Researcher: The target is Arabidopsis thaliana chloroplastic/mitochondrial phenylalanine--tRNA ligase: AVDIGGVAIARNDVVREDDPTNNVPDSIFSKLGMQLHRRDKHPIGILKNAIYDYFDSNYSNKFEKFEDLSPIVTTKQNFDDVLVPADHVSRSLNDTYYVDSQTVLRCHTSAHQAELLRKGHSRFLVTGDVYRRDSIDSTHYPVFHQMEGFCVFSPEDWNGSGKDSTLYAAEDLKKCLEGLARHLFGSVEMRWVDTYFPFTNPSFELEIYFKEDWLEVLGCGVTEQVILKQSGLENNVAWAFGLGLERLAMVLFDIPDIRFFWSSDERFTSQFGKGELGVKFKPYSKYPPCYKDISFWISDLFTENNFCEVVRGIAGDLVEEVKLIDQFTNKKKGLTSHCYRIVFRSMERSLTDEEVNDLQSKVRDEVQKKLNVELR

The starting binder is a nanobody: QVQLVESGGALVQPGGSLRLSCAASGFRFSFYAMLWYRQAPGKEREWVAVIMMSGDRTKYEDSVKGRFTISRDDARNTVYLQMNSLKPEDTAVYYCAADYIEGWVTEDHWGQGTQVTVSS

Predicted starting complex, target first:
């Protein structure tokens, strides 16, 4: 069992082998309750605290902070409340971890937005672990951390300003977030890029010029009025922003692979003991990779995410990357073959040929068993 | 290798029409929202239109609403922008983009752009 928000969550509340719609493996359940964002001496927690410091200093502690909300949410919360279309691919078992047909591990912190608004919260930050079935490489992991902010304005706030409510909110948002970017990255060149998110209009991305390239820091915008109307706030306007903590932490701390965030190795954890921004991670050693290829005729059960889940289930953080390197269709027989390269590399030690061969053998066996593919 | 290749940009008179195409390869097209952006000389790049993965949901920047239509053909991995009633202010380089939109965290791919010029 894990404890989130004072509520104990048992394994069988999340992993349900007897429900055909449950796709949560033990490897994902093991991440519940780790809450890297709540660890003051972890890069994710350090970044969260730095963002909190900005809001505390510049907004007189008016932003309520929610960092211990349950990642187990309804499909209504995760999809409908944030205007995700009914046929969006993220609703599939291929993309999202389902506990049952109406309950998921949240894919984003916006799953809590409507609930918080209905409870009367109007200025808040939400930080938490989010879950998404995904491919495997140095920047993709099925569990990562988001923070988002939300700010509601009333007519009193924009009356007399000479601005309509949308313009007022957008200008306030941009001022707030430019300040945040300067707080985290210092004096940097910034640009605003118009973009699209389903839950905001207008929508923006903030980019900064950092380390000789443009870095996307966050997405944001003026909240869609239908969302506010659904929460009883039809006379209001609001802004929202969101960011992925791992992306920013990797840049700020020079962390080269997302798997490091999950390391308990003291050579990693000890480098962040001061609990402050400014630390540059120094890798211990660059351990050699081992490449293994696997080819098979795919089945109706096959998806790349299902394959990556099999690989993660066997190799854990010993797998660095899974990459499709060849694809071939026999049109006469209607069969398609995929060839994947699996890169095995530990962040903490060298792997032996025997270890890698054992892992690959288990992958070959399990993919046939679970995905009904025909090995080549 | 991710690739987005725009085509269809041309010189056209005010009031005319153009159809832009963007052919995609090297990623799972059906998993991505497809977008058009434009950049006029001396201005920042701005969003023009988006079409979601399902094809059923579209959204447009206010100045092009009613004149431009975005569409996608997942079988051909191609997104289109039909531009009608063109105005000189529509002159810009038009960029195709692919975005994995799920909440606030996104993964973007960009094309090289195609020039649209509206003048008499």
């Amino acid at each position: 069992a894990v404890d989130i928000g004072g509520v104990a969550i048992a394994r069988n509340d999340v992993v349900r082998e007897d429900d055909p719609t449950n796709n949560v493996p033990d490897s994902i359940f093991s991440k519940l309750g780790m809450q890297l964002h709540r660890r003051d001496k972890h890069p994710i927690g350090i970044l969260k605290n730095a963002i909190y410091d900005y809001f505390d200093s510049n907004y007189s502690n008016k932003f309520e902070k929610f960092e211990d909300l349950s990642p187990i949410v309804t499909t209504k919360q995760n999809f409908d409340d944030v205007l995700v279309p009914a046929d969006h691919v993220s609703r599939s078992l291929n993309d999202t971890y389902y506990v049952d047909s109406q309950t998921v591990l949240r894919c984003h912190t916006s799953a809590h937005q409507a609930e918080l608004l209905r409870k009367g919260h109007s200025r808040f930050l939400v930080t938490g672990d989010v879950y998404r079935r995904d491919s495997i490489d140095s920047t993709h992991y099925p569990v990562f951390h988001q923070m988002e902010g939300f700010c509601v304005f009333s007519p009193e706030d924009w009356n007399g300003s000479g601005k309509d409510s949308t313009l007022y909110a957008a200008e306030d948002l941009k001022k707030c977030l430019e300040g945040l970017a300067r707080h985290l990255f210092g004096s940097v060149e910034m640009r605003w890029v118009d973009t699209y998110f389903p839950f905001t209009n207008p929508s923006f991305e903030l980019e900064i010029y950092f380390k000789e390239d443009w870095l996307e820091v966050l997405g944001c915008g003026v909240t869609e009025q239908v969302i506010l109307k659904q929460s009883g706030l039809e006379n209001n306007v609001a802004w929202a922003f969101g960011l992925g903590l791992e992306r920013l932490a990797m840049v700020l701390f020079d962390i080269p692979d997302i798997r490091f965030f999950w390391s308990s190795d003291e050579r990693f954890t000890s480098q962040f003991g001061k609990g402050e921004l400014g630390v540059k991670f120094k890798p211990y050693s660059k351990y050699p990779p081992c490449y293994k290829d696997i080819s098979f005729w795919i089945s109706d059960l096959f998806t790349e995410n299902n394959f990556c889940e099999v690989v993660r289930g066997i190799a854990g953080d010993l797998v660095e990357e899974v990459k499709l390197i060849d694809q071939f269709t026999n049109k006469k027989k209607g069969l398609t073959s995929h060839c994947y390269r699996i890169v095995f590399r530990s962040m903490e030690r060298s792997l032996t040929d025997e270890e890698v061969n054992d892992l690959q053998s288990k992958v070959r066996d399990e993919v046939q068993k679970k995905l009904n593919v025909e090995l080549r | 290798q991710v690739q987005l290749v725009e085509s269809g940009g041309a010189l056209v008179q005010p009031g005319g029409s153009l159809r832009l195409s963007c052919a995609a390869s090297g990623f799972r097209f059906s998993f991505y929202a497809m977008l058009w952006y434009r950049q006029a000389p001396g201005k920042e790049r701005e969003w023009v239109a988006v079409i979601m993965m399902s094809g059923d949901r579209t959204k447009y920047e206010d100045s092009v609403k009613g004149r431009f239509t975005i569409s996608r053909d997942d079988a051909r991995n191609t997104v289109y922008l039909q531009m009608n009633s063109l105005k000189p202010e529509d002159t810009a380089v038009y960029y195709c983009a692919a975005d994995y939109i799920e909440g606030w965290v996104t993964e973007d791919h960009w094309g090289q752009g195609t020039q649209v010029t509206v003048s008499s």

Where do they meet?

Modeller: Every structure and outcome here is computed rather than measured, and numbering is sequential along each chain, with no antibody scheme. In the binder's CDR3, W104 occupies a target pocket lined by F197, F199 and F241. CDR2 and nearby framework residues cover the target's D194 to Y196, while CDR1 touches its V89.

Researcher: Is D99->H, in CDR3, a gain or a loss for binding?

Modeller: Seemingly neither; the prediction is a wash. The aspartate has no steady partner, and histidine only grazes the target's T195 and E205. Contacts come and go elsewhere, and the starting design remains our reference.

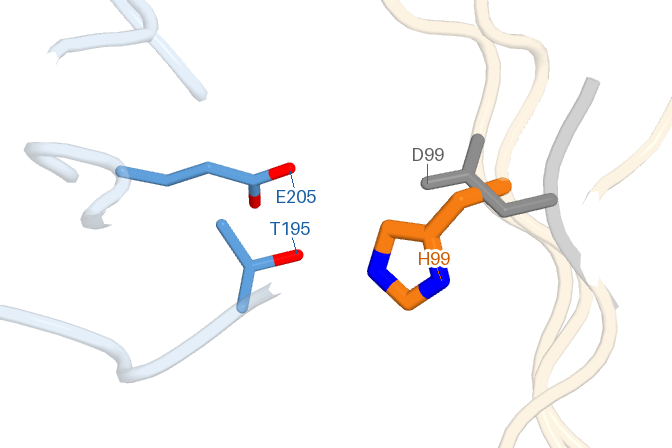
D99->H beside target T195 and E205, with the old side chain gray, the new one orange and target residues blue. Here and below, any dashes link polar atoms that lie close in one sampled model; the discussion ignores those that don't recur across predictions.

Researcher: Is complex formation favoured or disfavoured by M52->K/W104->N?

Modeller: Strongly disfavoured in the prediction, so neither is kept. In the reference, CDR2's M52 rests against target Y196, while W104 fills its pocket and hydrogen bonds to target S110. The variant cannot be placed reliably. Taking a large ring out of an aromatic pocket is a plausible cause, but the lysine may contribute too.

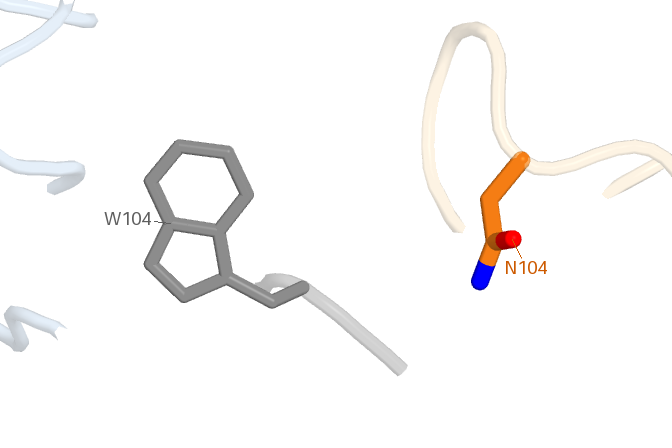
W104->N, with the old binder laid onto the new pose and no target residue close enough to draw.

Researcher: If M52->S/D99->R were built, would it beat the reference?

Modeller: Most likely, yes: it is predicted to bind better and becomes the reference. Serine keeps the contact with target Y196. Arginine, unlike the idle aspartate, hydrogen bonds to target T195 and forms a salt bridge with E205. The pose shifts, and binder R57 pairs with target E224. A long cation seems suited to this acidic spot, although neither substitution can take the credit alone.

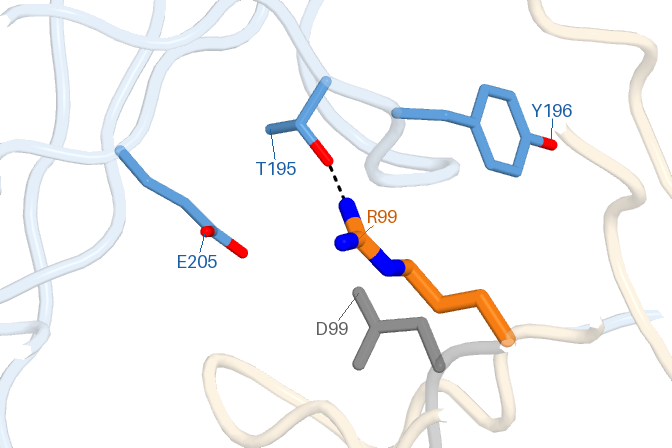
D99->R with target T195, Y196 and E205.

Researcher: Does Y100->E, in CDR3, bring a gain or a loss?

Modeller: Neither, as modelled, and the reference stands. Tyrosine lies against the target's H88 and V89. Glutamate instead forms a salt bridge with target R132 but sits near the like-charged D95, and binder R99 loses its bridge. These changes may cancel.

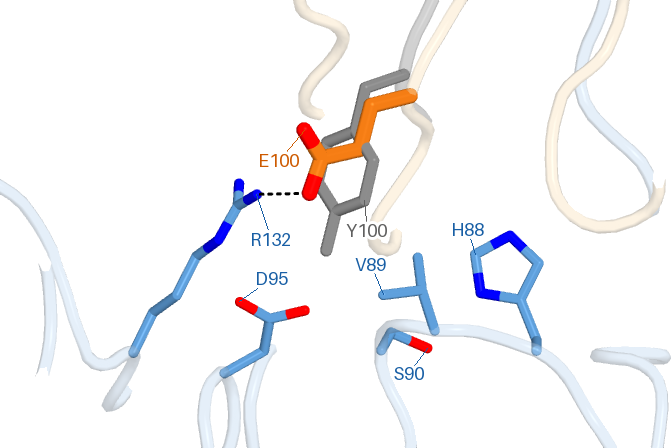
Y100->E among target H88, V89, S90, D95 and R132.

Researcher: Does K59->S, in CDR2, favour or disfavour the complex?

Modeller: It is predicted to favour it greatly, and this variant becomes the reference. Lysine only brushes the target's D194, P202 and S203, whereas serine sits against D194 and hydrogen bonds to it. Binder R57 also gains a hydrogen bond to target S203, and binder E107 a salt bridge with target R132. A short hydroxyl side chain may let the surfaces settle together better than a long cation, even beside an acid.

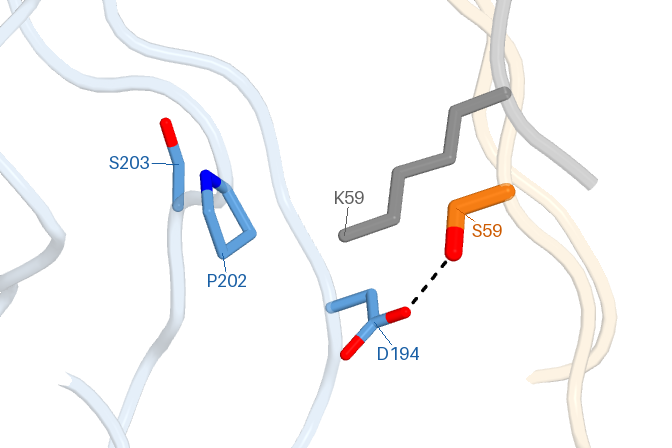
K59->S with target D194, P202 and S203.

Researcher: Would V50->T, also in CDR2, outperform that reference?

Modeller: Probably not; it is expected to fall short, so valine stays. Valine contacts target T195. Threonine keeps that contact and adds a hydrogen bond to the backbone of target D194, but binder R57 loses its salt bridge and some packing disappears elsewhere. The new bond may not repay those losses or the cost of stripping water from a hydroxyl.

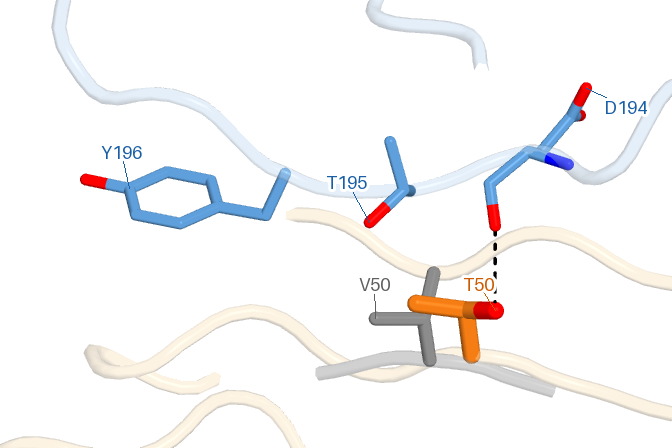
V50->T beside target D194, T195 and Y196.

Researcher: Is V105->D, in CDR3, a gain or a loss?

Modeller: A wash in the prediction, leaving the reference unchanged. Valine touches target F144, while aspartate forms a salt bridge with target R132 and a hydrogen bond to Q146. Binder E107 loses its own bridge to R132, so one acid seems merely to replace another as that arginine's partner.

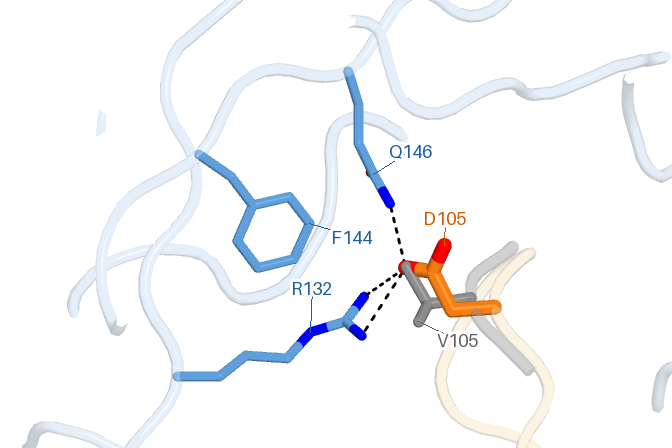
V105->D with target R132, F144 and Q146.

Researcher: Is the complex favoured or disfavoured by F31->S, in CDR1?

Modeller: Neither; computed binding is about the same, and the reference stays. Phenylalanine lies along the target's D87, H88 and V89. Serine still touches the latter two, hydrogen bonding through its own backbone to H88 and also to the backbone of V89. Other polar contacts appear, but binder W47, V50 and S59 lose packing along target V193 to T195, which may offset them.

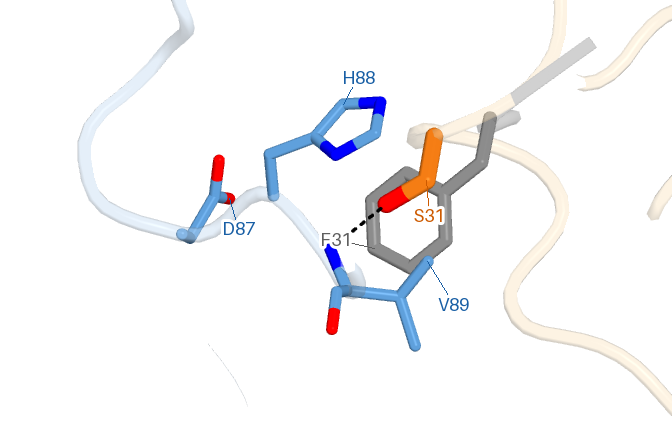
F31->S beside target D87, H88 and V89.

Researcher: Would F31->D beat the reference?

Modeller: Most likely, according to the prediction, and it is carried forward. Aspartate makes the same local contacts as serine, and binder R28 again hydrogen bonds to the backbone of target D87. This time the packing along target V193 to T195 survives. That may be the difference, since the contacts at position 31 do not distinguish the two.

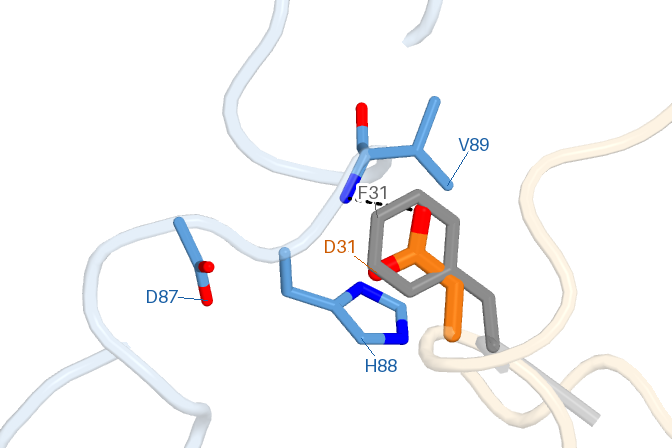
F31->D beside target D87, H88 and V89.

Researcher: Does binding gain or lose from R57->F, in CDR2?

Modeller: It is predicted to lose, so arginine stays. Both side chains lie against the target's Y196 and N201. Only arginine also hydrogen bonds to S203 and the backbones of F197 and T200, and pairs with E224. A phenyl ring cannot supply that polar network, which probably explains the loss.

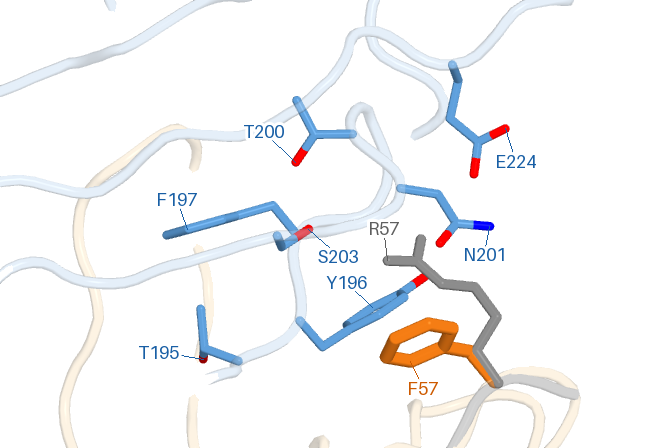
R57->F with target Y196, F197, T200, N201, S203 and E224.

Researcher: Is formation of the complex favoured or disfavoured by M53->Y, in the same loop?

Modeller: Favoured, as modelled, giving a new reference. Methionine touches the target's P85, H88 and Y196. Tyrosine keeps these, reaches P198 and hydrogen bonds to H88. An aromatic ring with a polar tip seems to suit this cluster of prolines and aromatic residues.

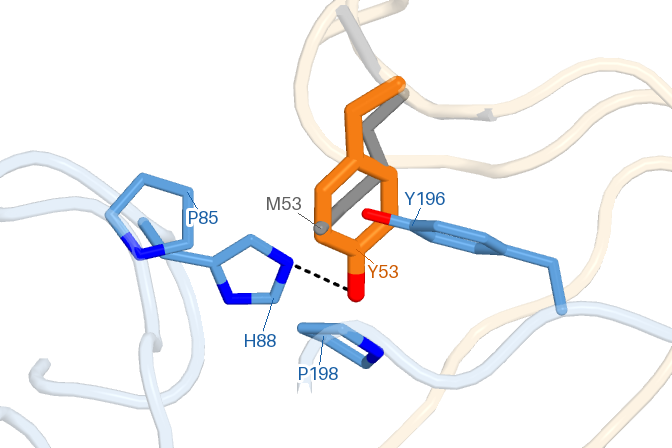
M53->Y among target P85, H88, Y196 and P198.

Researcher: If W104->Y were built, would it bind better than the reference?

Modeller: Probably not; they are predicted to be even, and tryptophan is retained. Tyrosine gives up hydrogen bonds to the target's S110 and E148, but keeps the pocket packing and adds target T200. This suggests that filling the pocket with an aromatic ring matters more than those particular bonds.

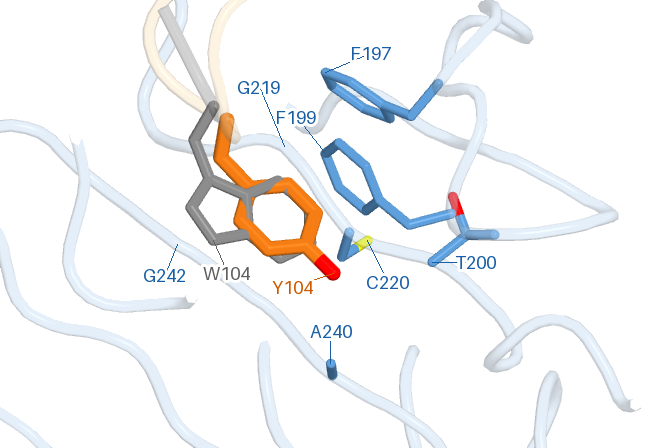
W104->Y with target F197, F199, T200, G219, C220, A240 and G242.

Researcher: Is I101->S, in CDR3, a gain or a loss?

Modeller: A predicted loss, so isoleucine remains. It nestles against the target's Y196 and F197, whereas serine scarcely reaches them or H88. Binder Y53 also loses contact with target P198. Those aromatic rings appear to need a larger nonpolar partner.

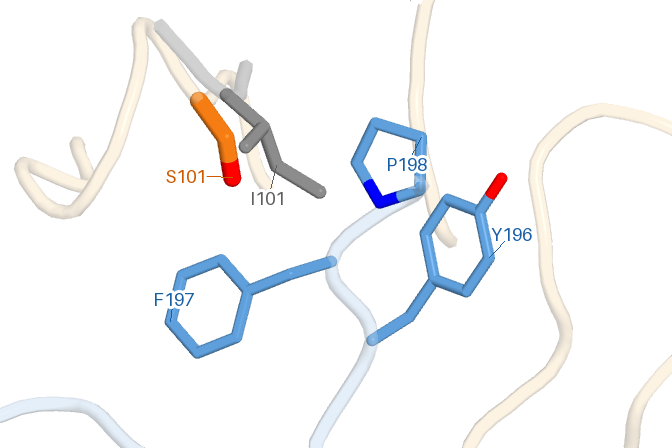
I101->S beside target Y196, F197 and P198.

Researcher: Does D31->S favour or disfavour the complex?

Modeller: Neither, in the prediction, and aspartate stays. Serine preserves the contacts with target H88 and V89 and removes a like-charge approach to target D87, but binder R28 loses its salt bridge to D87. Serine thus ties with both phenylalanine and aspartate, in different backgrounds, so the case for a negative charge here is weak.

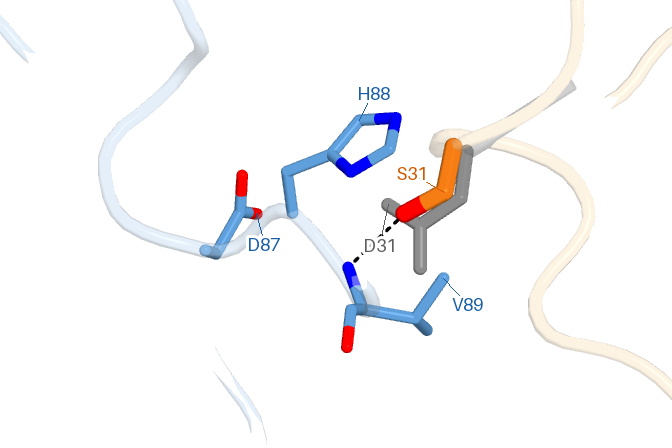
D31->S with target D87, H88 and V89.

Researcher: Which design is best overall?

Modeller: The one carrying F31->D/M52->S/M53->Y/K59->S/D99->R. It is predicted to bind far better than the start, with a confidently modelled interface. Its sequence is: QVQLVESGGALVQPGGSLRLSCAASGFRFSDYAMLWYRQAPGKEREWVAVISYSGDRTSYEDSVKGRFTISRDDARNTVYLQMNSLKPEDTAVYYCAARYIEGWVTEDHWGQGTQVTVSS

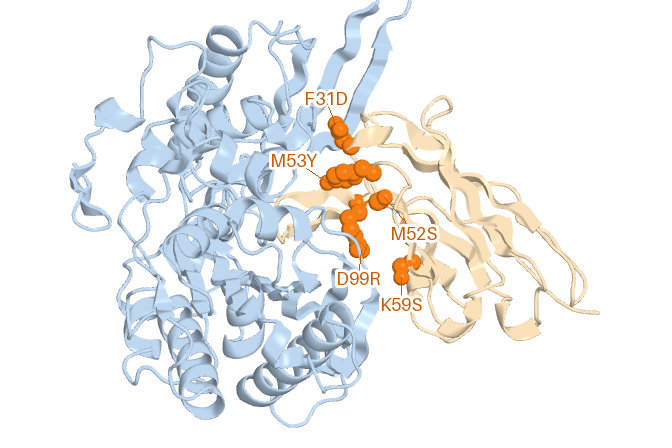
The whole final complex, with the target pale blue, the binder pale orange and side chains that differ from the start as orange spheres.

Researcher: What does this target want from a binder?

Modeller: In CDR3, the predictions favour tryptophan or tyrosine at 104 to fill the aromatic pocket, and nonpolar bulk at 101 against target Y196 and F197. Arginine at 99, near target T195 and E205, is favoured together with serine at 52.

In CDR2, they favour valine at 50, tyrosine at 53 among the target's rings, arginine at 57 for its polar network, and a small hydrogen bond donor at 59 facing target D194. In CDR1, aspartate or serine at 31 can bond to target H88 and V89.

They argue against threonine at 50, phenylalanine at 57, lysine at 59, serine at 101, and lysine at 52 combined with asparagine at 104. Acids at 100 or 105 bring no predicted gain, each making a salt bridge while another is lost, so any new contact should be weighed against what the rest of the interface gives up.